User: How does this starting nanobody sit on its target, a winged helix-turn-helix transcriptional regulator from a Christensenellaceae bacterium?

Target: MTLYPAYEKSMQTCIRVNPEEQTVNIGKNTIDLTQQECLLLLTLAKKPCATVSREELLFIAWDCCYPIKTRTVDVHIARLRKKIGRRLIKTERGKGYSLQAIKLN

Starting nanobody: QVQLQESGGGLVQAGGSLRLSCAASGITFDRPYLAWYRQTPGKQRERIAIIVIEDFITYVDSVKGRFTISRDDAKNTMYLQMNSLIPEDTAVYYCNLVQFGGGGPTKFWGRGTQVTVSS

Predicted starting complex, target first:
């Protein structure tokens, strides 16, 4: 959950993306993001638990549409996973990526 | 049919302000992306602002702090408030609506409105 301040009480942990500061809060931790990482995370949060295509992610984060180098998305998702943990972003093979509603507490 | 119509362009002296409007009709999509682009002769069209999700908007550095997107959902109109204009802001400004679906993106463009900033 990016800018969803209705973070579920203690039932479901959501992330809070702070675009102006280029940070994300996960629990009590604040993590610095690049602009592209922040945009990717926000785009995934637009459709929580749903698959977002690489094409859509490219459009938002790099103002790109097909055809363009698709591995750019994959590289930045990998960097994002290293920063926020591997459990929040799921790879949907052949389709794209999704932001998971994972209980972190 | 989605149709987009820009208005509000014109000639303005440096330091001045303009407000562009983008009136939209025929929108049947849920949560499309809305953006402003600009283009100078001989250059590629540049995205300068986009509404990513509800209240989050991102701007390119060259306009950040000077330009502001807003919208009036009752009128299906998006605005671009442009303050502290400089001659480098001279361009044709386009509004853009993008829908991502199963067959890939569908993009809609307005006809554009000319903004000319004189020194």
């Amino acid at each position: 959950m990016t800018l969803y301040p209705a973070y579920e009480k203690s039932m479901q942990t959501c992330i809070r993306v702070n675009p102006e500061e280029q940070t994300v809060n996960i629990g009590k931790n604040t993590i610095d993001l690049t602009q592209q990482e922040c945009l990717l995370l926000l785009t995934l949060a637009k459709k929580p638990c749903a698959t977002v295509s690489r094409e859509e992610l490219l459009f938002i984060a790099w103002d790109c549409c097909y055809p363009i180098k698709t591995r750019t998305v994959d590289v930045h998702i990998a960097r994002l996973r290293k920063k926020i943990g591997r459990r929040l972003i799921k790879t949907e093979r052949g389709k794209g990526y999704s932001l998971q509603a994972i209980k972190l507490n | 049919q989605v149709q987009l119509q820009e208005s509000g362009g014109g000639l303005v002296q440096a330091g001045g302000s303009l407000r562009l409007s983008c009136a939209a009709s025929g929108i049947t999509f849920d949560r499309p992306y809305l953006a402003w682009y600009r283009q100078t002769p001989g250059k590629q069209r540049e995205r300068i602002a986009i509404i990513v999700i509800e209240d989050f908007i991102t701007y390119v550095d060259s306009v950040k702090g000077r330009f502001t997107i807003s919208r009036d959902d009752a009128k299906n109109t998006m605005y671009l408030q442009m303050n502290s204009l400089i001659p480098e802001d001279t361009a044709v400004y386009y509004c853009n609506l993008v829908q991502f679906g199963g067959g890939g993106p569908t993009k809609f463009w307005g006809r554009g409105t000319q903004v000319t900033v004189s020194s």

Reply: Structures and outcomes here are computed rather than measured, so real binding may differ. Numbering is sequential along each chain, not by an antibody scheme.

The binder lies mainly against helices. In CDR1, Arg31 hydrogen-bonds to the backbone of target Lys46, while Tyr33 hydrogen-bonds to target Glu56 and rests on Phe59 and Ile60. CDR2 covers a hydrophobic patch around target Leu39 and Leu42, and CDR3's Val98 and Phe100 meet target Phe59. Framework Arg47 forms a salt bridge with target Asp63.

User: Do the binder swaps Ile53→Leu, Val98→Ile and Lys107→Gly together impair binding?

Reply: No; predicted binding is left intact. Leu53 still meets target Lys46 and Ile98 target Phe59, as suits similar aliphatic side chains. Gly107 gives up target Cys65, and Arg31 loses its hydrogen bond, with little net effect. The starting design stays.

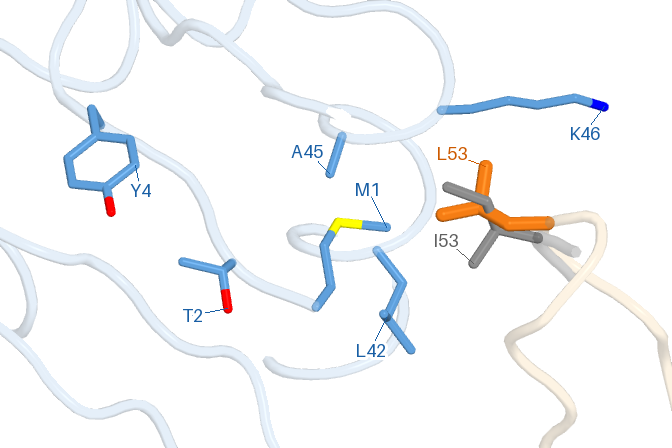
Ile53→Leu near target Leu42, Ala45 and Lys46, with the old side chain gray, the new one orange and target residues blue. Throughout, dashed lines are the polar contacts of just the one model drawn; only those that persist from model to model count as bonds in the text.

User: I only have budget for variants that improve binding. Does Tyr33→Lys with Val98→Leu and Phe100→His qualify?

Reply: It doesn't; predicted binding goes down. The pose changes: Lys33 bonds to the target backbone at Phe59 and Trp62 instead of to Glu56, and His100 leaves target Glu55 and Glu56 for Tyr66. Leu98 keeps target Phe59. The original rings may help seat the binder.

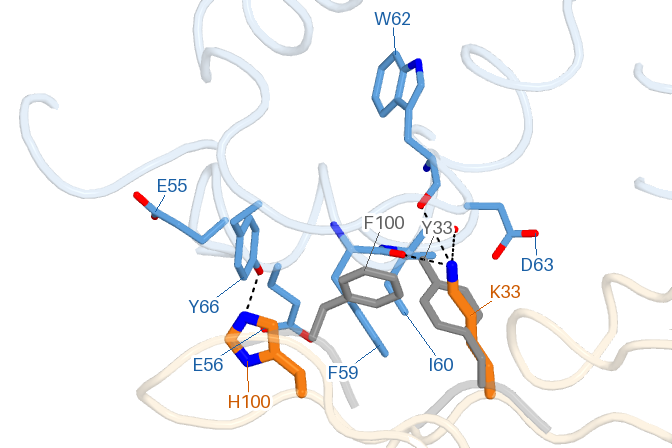
Tyr33→Lys and Phe100→His, with the binders overlaid, near target Glu56, Phe59 and Tyr66.

User: Tag the Ile50→Phe, Val52→Glu, Phe100→Arg variant as better, worse or tie.

Reply: Far worse, by prediction. No reliable pose emerges. Ile50 and Phe100 normally touch target Phe59, and Val52 sits on target Leu42 and Ile60. Burying charge against such oily surfaces is probably costly, though no single swap can be blamed.

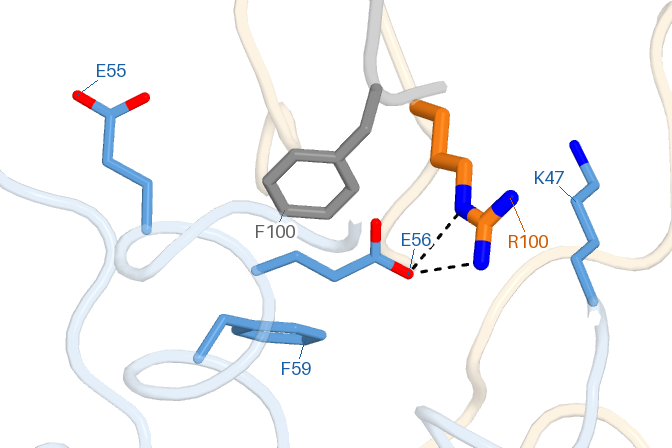
Phe100→Arg near target Glu55, Glu56 and Phe59.

User: Does Thr58→Val impair binding?

Reply: No, it is expected to hold steady. Valine has threonine's branched shape and rests on target Leu39 just as before, so the hydroxyl seems dispensable. The starting design remains the best so far.

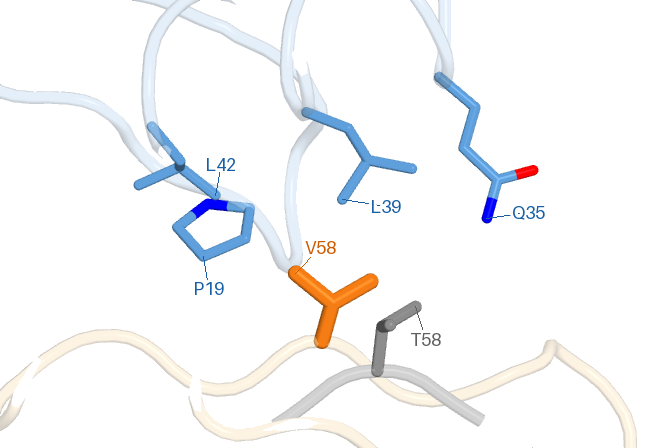
Thr58→Val near target Gln35 and Leu39.

User: Does Ile53→Thr with Asp55→Pro and Pro105→Arg earn a place in my budget?

Reply: It doesn't; computed binding is flat. The smaller Thr53 still reaches target Lys46, position 55 has no lasting contact either way, and Arg105 only grazes target Glu55 and Phe59. These swaps are not kept.

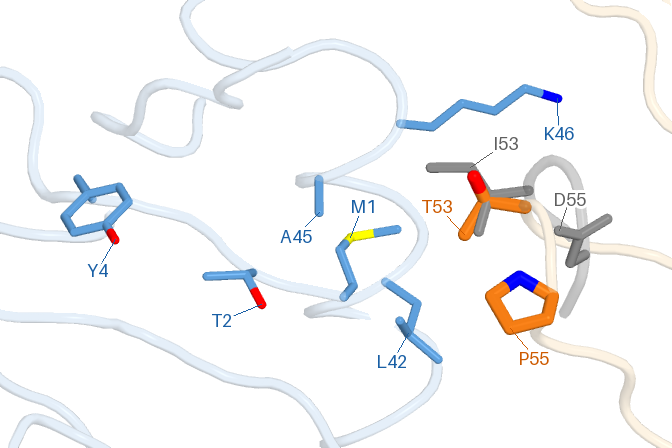
Ile53→Thr and Asp55→Pro, with target Leu42, Ala45 and Lys46.

User: Better, worse or tie for Phe56→Tyr, Phe100→Trp and Pro105→Arg?

Reply: Better, as modelled. Tyr56 keeps target Pro19 and Leu42 but lets go of Leu39. Trp100 covers target Glu55, Glu56 and Phe59 as phenylalanine does, and Arg105 brushes Phe59. The broader ring may fit more snugly, but the credit cannot be divided. All three swaps carry forward into the best design so far.

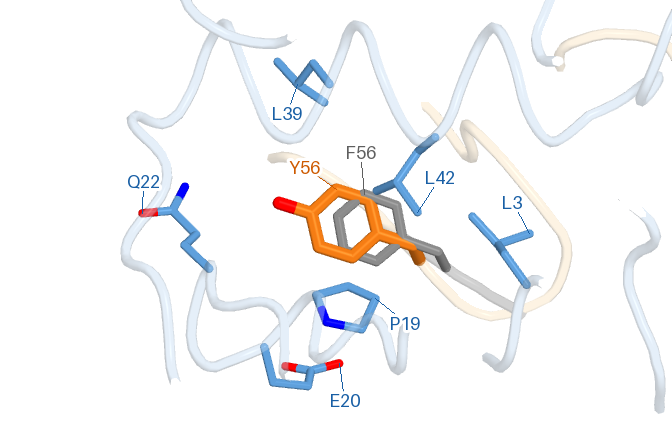
Phe56→Tyr near target Pro19, Glu20, Leu39 and Leu42.

User: Do Pro32→Lys, Thr58→Val and Arg105→Tyr impair that design's binding?

Reply: Yes, predicted binding is impaired. Lys32 loses proline's light touch on target Lys46, Arg31 loses its hydrogen bond there, and Val52 slips off target Leu42. Val58 keeps target Leu39, and Tyr105 finds target Cys65. Removing a rigid proline may loosen CDR1, although that swap is not isolated.

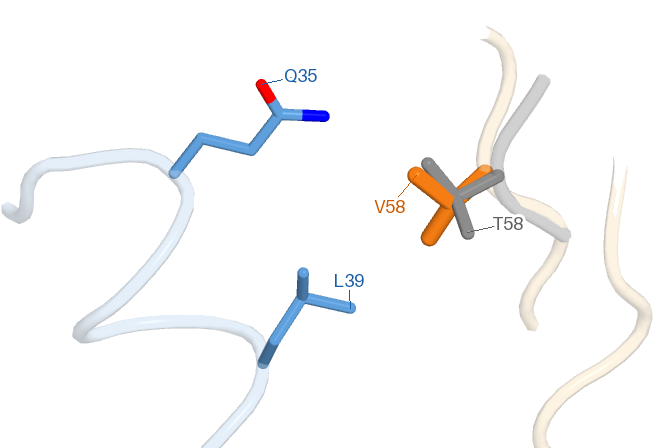
Thr58→Val beside target Gln35 and Leu39.

User: Does Val52→Ile qualify as an improvement?

Reply: It doesn't; modelled binding goes down. Ile52 keeps valine's contacts with target Leu42 and Ile60 and its backbone hydrogen bond to Lys46, while Tyr56 even gains target Met1. The contacts don't explain the drop; perhaps the extra carbon crowds a snug site.

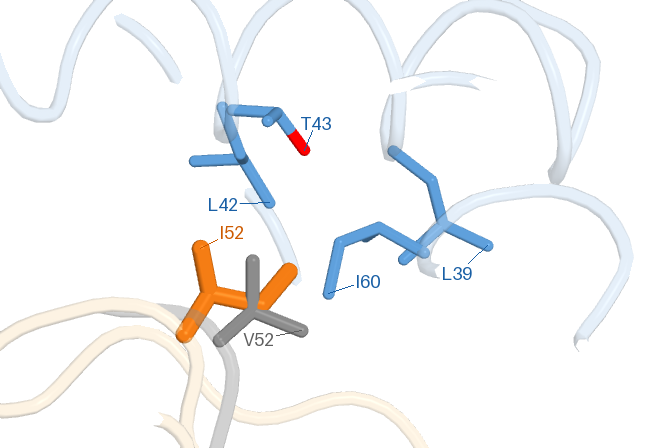
Val52→Ile among target Leu39, Leu42, Thr43 and Ile60.

User: Which tag does Thr58→His get?

Reply: Better, in the prediction. His58 keeps threonine's contact with target Leu39 and also reaches Gln35, although Ile53 loses target Ala45. A longer, polar ring plausibly suits this border between hydrophobic and polar surface. His58 joins the best design so far.

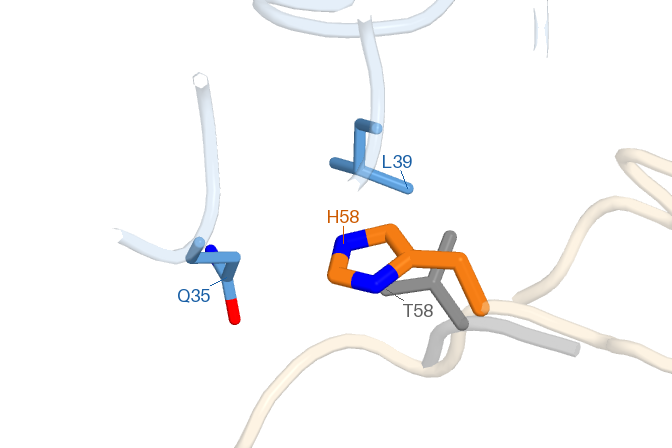
Thr58→His beside target Gln35 and Leu39.

User: Does Asp30→Glu hurt binding?

Reply: No; binding is expected to stay about the same. Asp30 forms a salt bridge with target Lys47, whereas the longer Glu30 finds no stable partner. That bridge apparently adds little, as is common for exposed charge pairs. Asp30 stays.

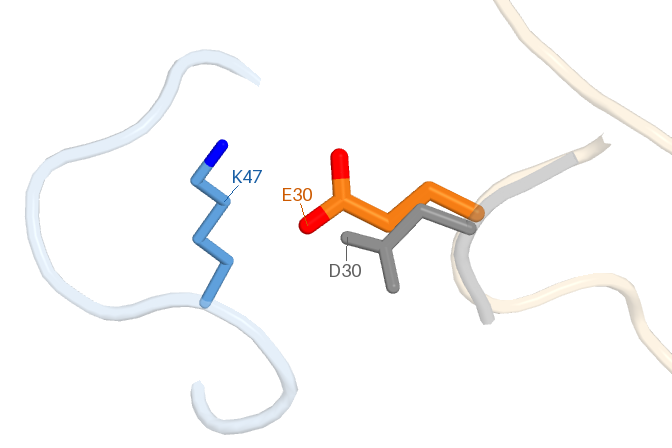
Asp30→Glu near target Lys47.

User: Is Arg31→Gly with Val52→Ile and Gly103→Ser worth my budget?

Reply: It isn't; predicted binding falls sharply. Positions 31 and 52 both lose their hydrogen bonds to target Lys46, and Ile53 leaves target Leu42. Ser103, like glycine, has no regular contact. Ile52 is unfavorable alone, and a weaker hold around target Lys46 may compound that.

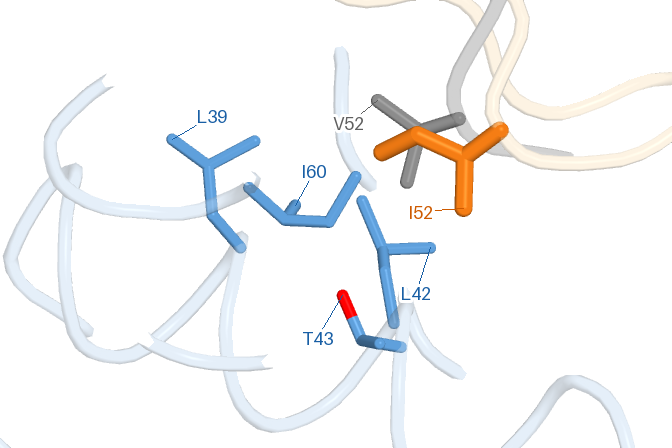
Val52→Ile with target Leu39, Leu42, Thr43 and Ile60.

User: How would you tag Gly103→Ser alone?

Reply: A predicted tie. Neither residue at this CDR3 position settles on the target, and a new contact between Arg31 and target Lys47 brings no clear gain. This points to the other two swaps as the previous variant's problem. Gly103 stays.

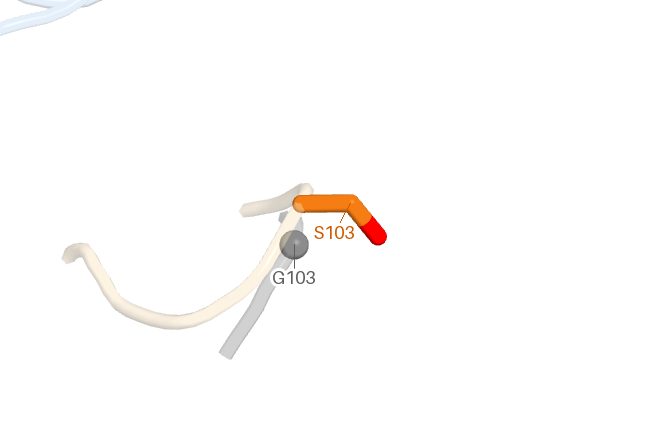
Gly103→Ser, with no target residue close enough to draw.

User: Do Arg31→Lys, Pro32→Val and Tyr56→Gln impair binding?

Reply: Yes, severely, according to the prediction. There is no trustworthy pose to inspect. The swaps alter both CDR1 residues at target Lys46 and remove the ring lying on target Pro19, Glu20 and Leu42. Flexible, polar glutamine probably covers that patch poorly, but the effects are entangled.

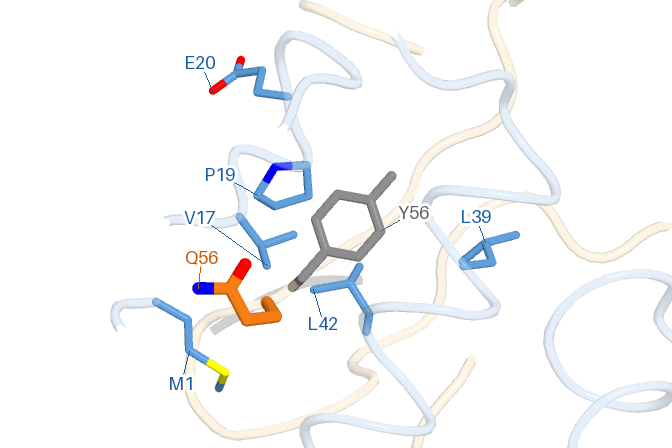
Tyr56→Gln near target Pro19, Glu20 and Leu42.

User: Does Val52→His with Ile53→Gly and Trp100→Lys make the cut?

Reply: It doesn't; computed binding drops a long way. The pose shifts, and His52 hydrogen-bonds to target Lys46 but abandons Leu42 and Ile60. Gly53 loses target Leu42 and Lys46, and Lys100 retains none of tryptophan's contacts. Polar bonding seems a poor substitute for so much hydrophobic contact, and lysine finds no partner despite the target's glutamates.

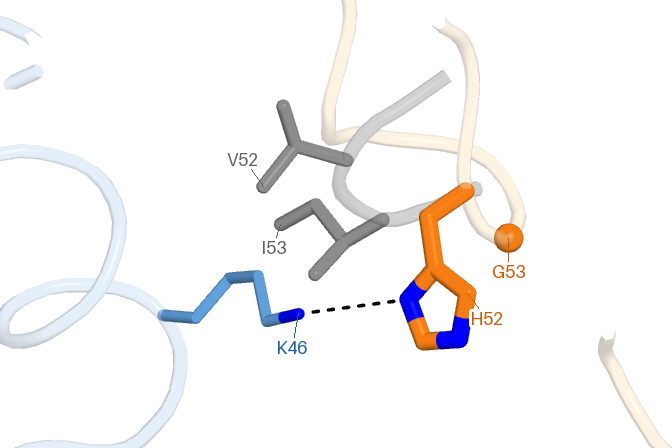
Val52→His and Ile53→Gly, with the binders overlaid, beside target Lys46.

User: What is the tag for Asp30→Leu, Ile53→Thr and Tyr56→Arg?

Reply: Much worse, as computed. No dependable pose is found. Losing Asp30's bridge to target Lys47 and having Thr53 are each tolerated in earlier variants. That casts suspicion on Arg56, which replaces the ring on target Pro19 and Leu42 with a charged chain, though the combination may matter.

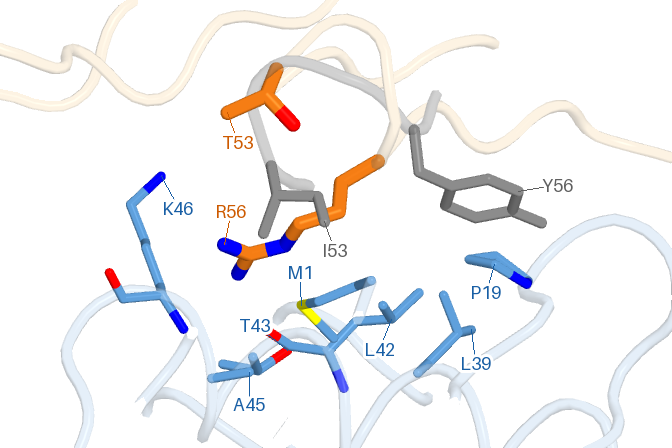
Tyr56→Arg and Ile53→Thr, laid onto the earlier pose, near target Pro19, Leu42 and Lys46.

User: Does Arg31→Gly by itself impair binding?

Reply: Yes, binding is predicted to weaken. Gly31 only skims target Lys46, without arginine's hydrogen bond to its backbone, and Val52 loses target Leu42. An earlier variant ties without that bond, so the side chain's bulk or glycine's floppiness may also matter.

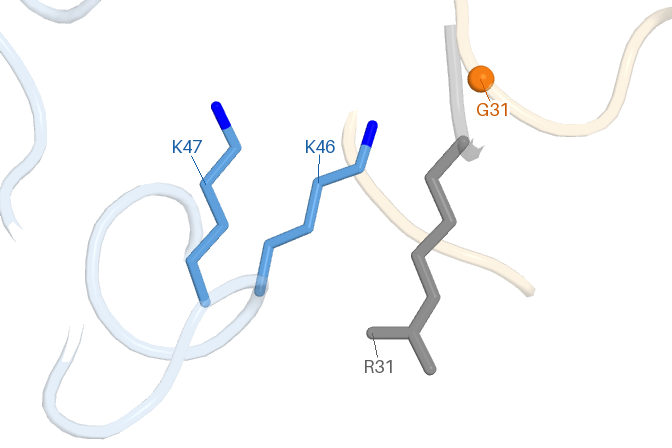
Arg31→Gly near target Lys46 and Lys47.

User: Would Ile50→Arg with Val52→Ala and Tyr56→Thr qualify for the budget?

Reply: It wouldn't; expected binding goes down steeply. The binder has no convincing pose. The swaps put a charge where Ile50 meets target Phe59 and shrink both Val52 and Tyr56 over target Leu42, probably stripping away much of CDR2's hydrophobic fit.

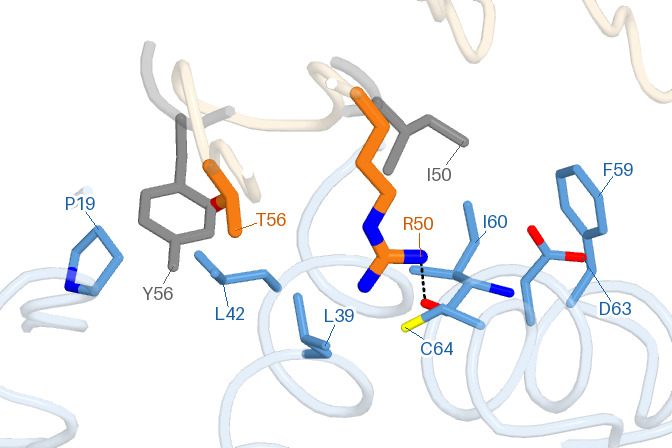
Ile50→Arg and Tyr56→Thr near target Pro19, Leu42, Phe59 and Ile60.

User: Tag Pro32→Arg with Ile50→Leu and His58→Phe.

Reply: Far worse, the prediction says. Phe58 trades target Gln35 for Pro19, Cys38 and Leu42 while keeping Leu39. Leu50 leaves target Phe59, Val52 leaves target Ile60, and Arg47 loses its salt bridge to target Asp63. Arg32, like proline, just grazes target Lys46. The new contacts seem to come at the expense of the central ones.

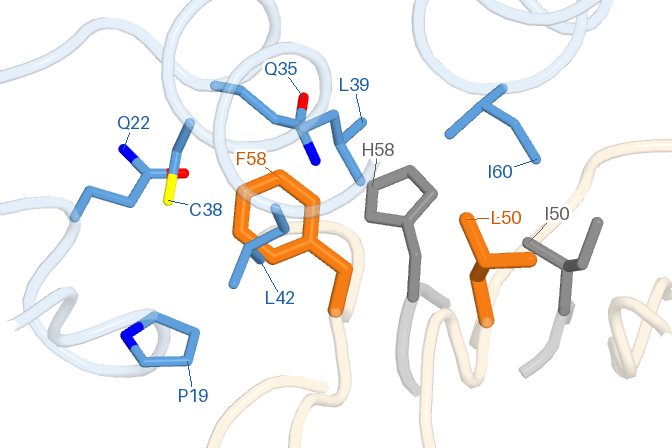
His58→Phe and Ile50→Leu near target Pro19, Gln35, Leu39, Leu42 and Ile60.

User: Do Tyr33→Leu, Ile53→Glu and Val98→Tyr impair binding?

Reply: Yes, predicted binding is badly impaired. No credible pose results. Leucine cannot make Tyr33's hydrogen bond to target Glu56, Glu53 brings charge toward target Leu42, and Tyr98 adds bulk at target Phe59. Any of these could contribute.

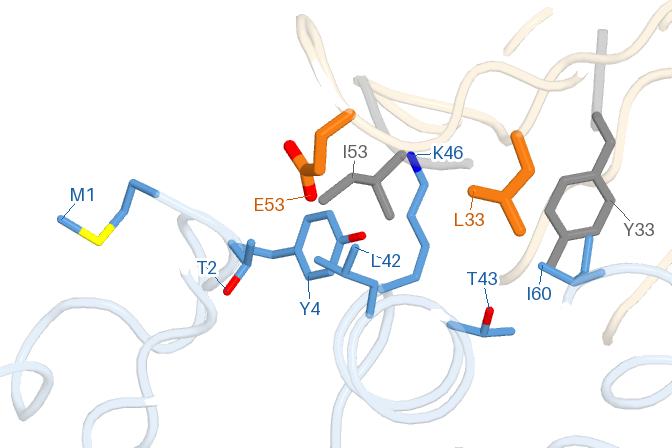
Tyr33→Leu and Ile53→Glu near target Leu42, Lys46 and Ile60.

User: Which design comes out best overall?

Reply: The one carrying Phe56→Tyr, Thr58→His, Phe100→Trp and Pro105→Arg. It is predicted to bind better than the start, with moderate confidence in its interface.

Final nanobody: QVQLQESGGGLVQAGGSLRLSCAASGITFDRPYLAWYRQTPGKQRERIAIIVIEDYIHYVDSVKGRFTISRDDAKNTMYLQMNSLIPEDTAVYYCNLVQWGGGGRTKFWGRGTQVTVSS

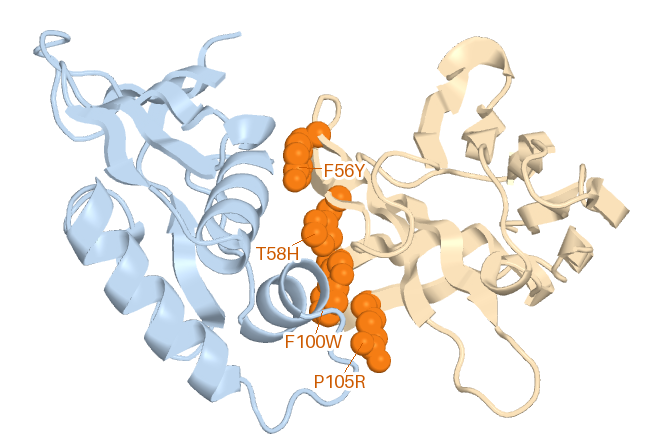
The final complex, target pale blue and binder pale orange, with side chains that differ from the start as orange spheres.

User: What does this target want from a binder?

Reply: The predictions favor close, largely hydrophobic cover of target Leu42, Phe59 and Ile60. On the binder, that means aliphatic Ile50, Val52 and Val98, and aromatic rings at 33, 56 and 100, with Tyr33 also bonding to target Glu56. Around this core, they favor His58 reaching target Gln35 and Arg31 at target Lys46. Arg47, never swapped, pairs with target Asp63. Binder positions 30, 55, 103 and 107 look more forgiving, and 53 accepts leucine or threonine in some combinations.

They disfavor enlarging Val52 even to isoleucine, or cutting Arg31 to glycine. Variants that put charges in the core, remove its rings or replace Pro32 also fare poorly, though that evidence comes from combined swaps.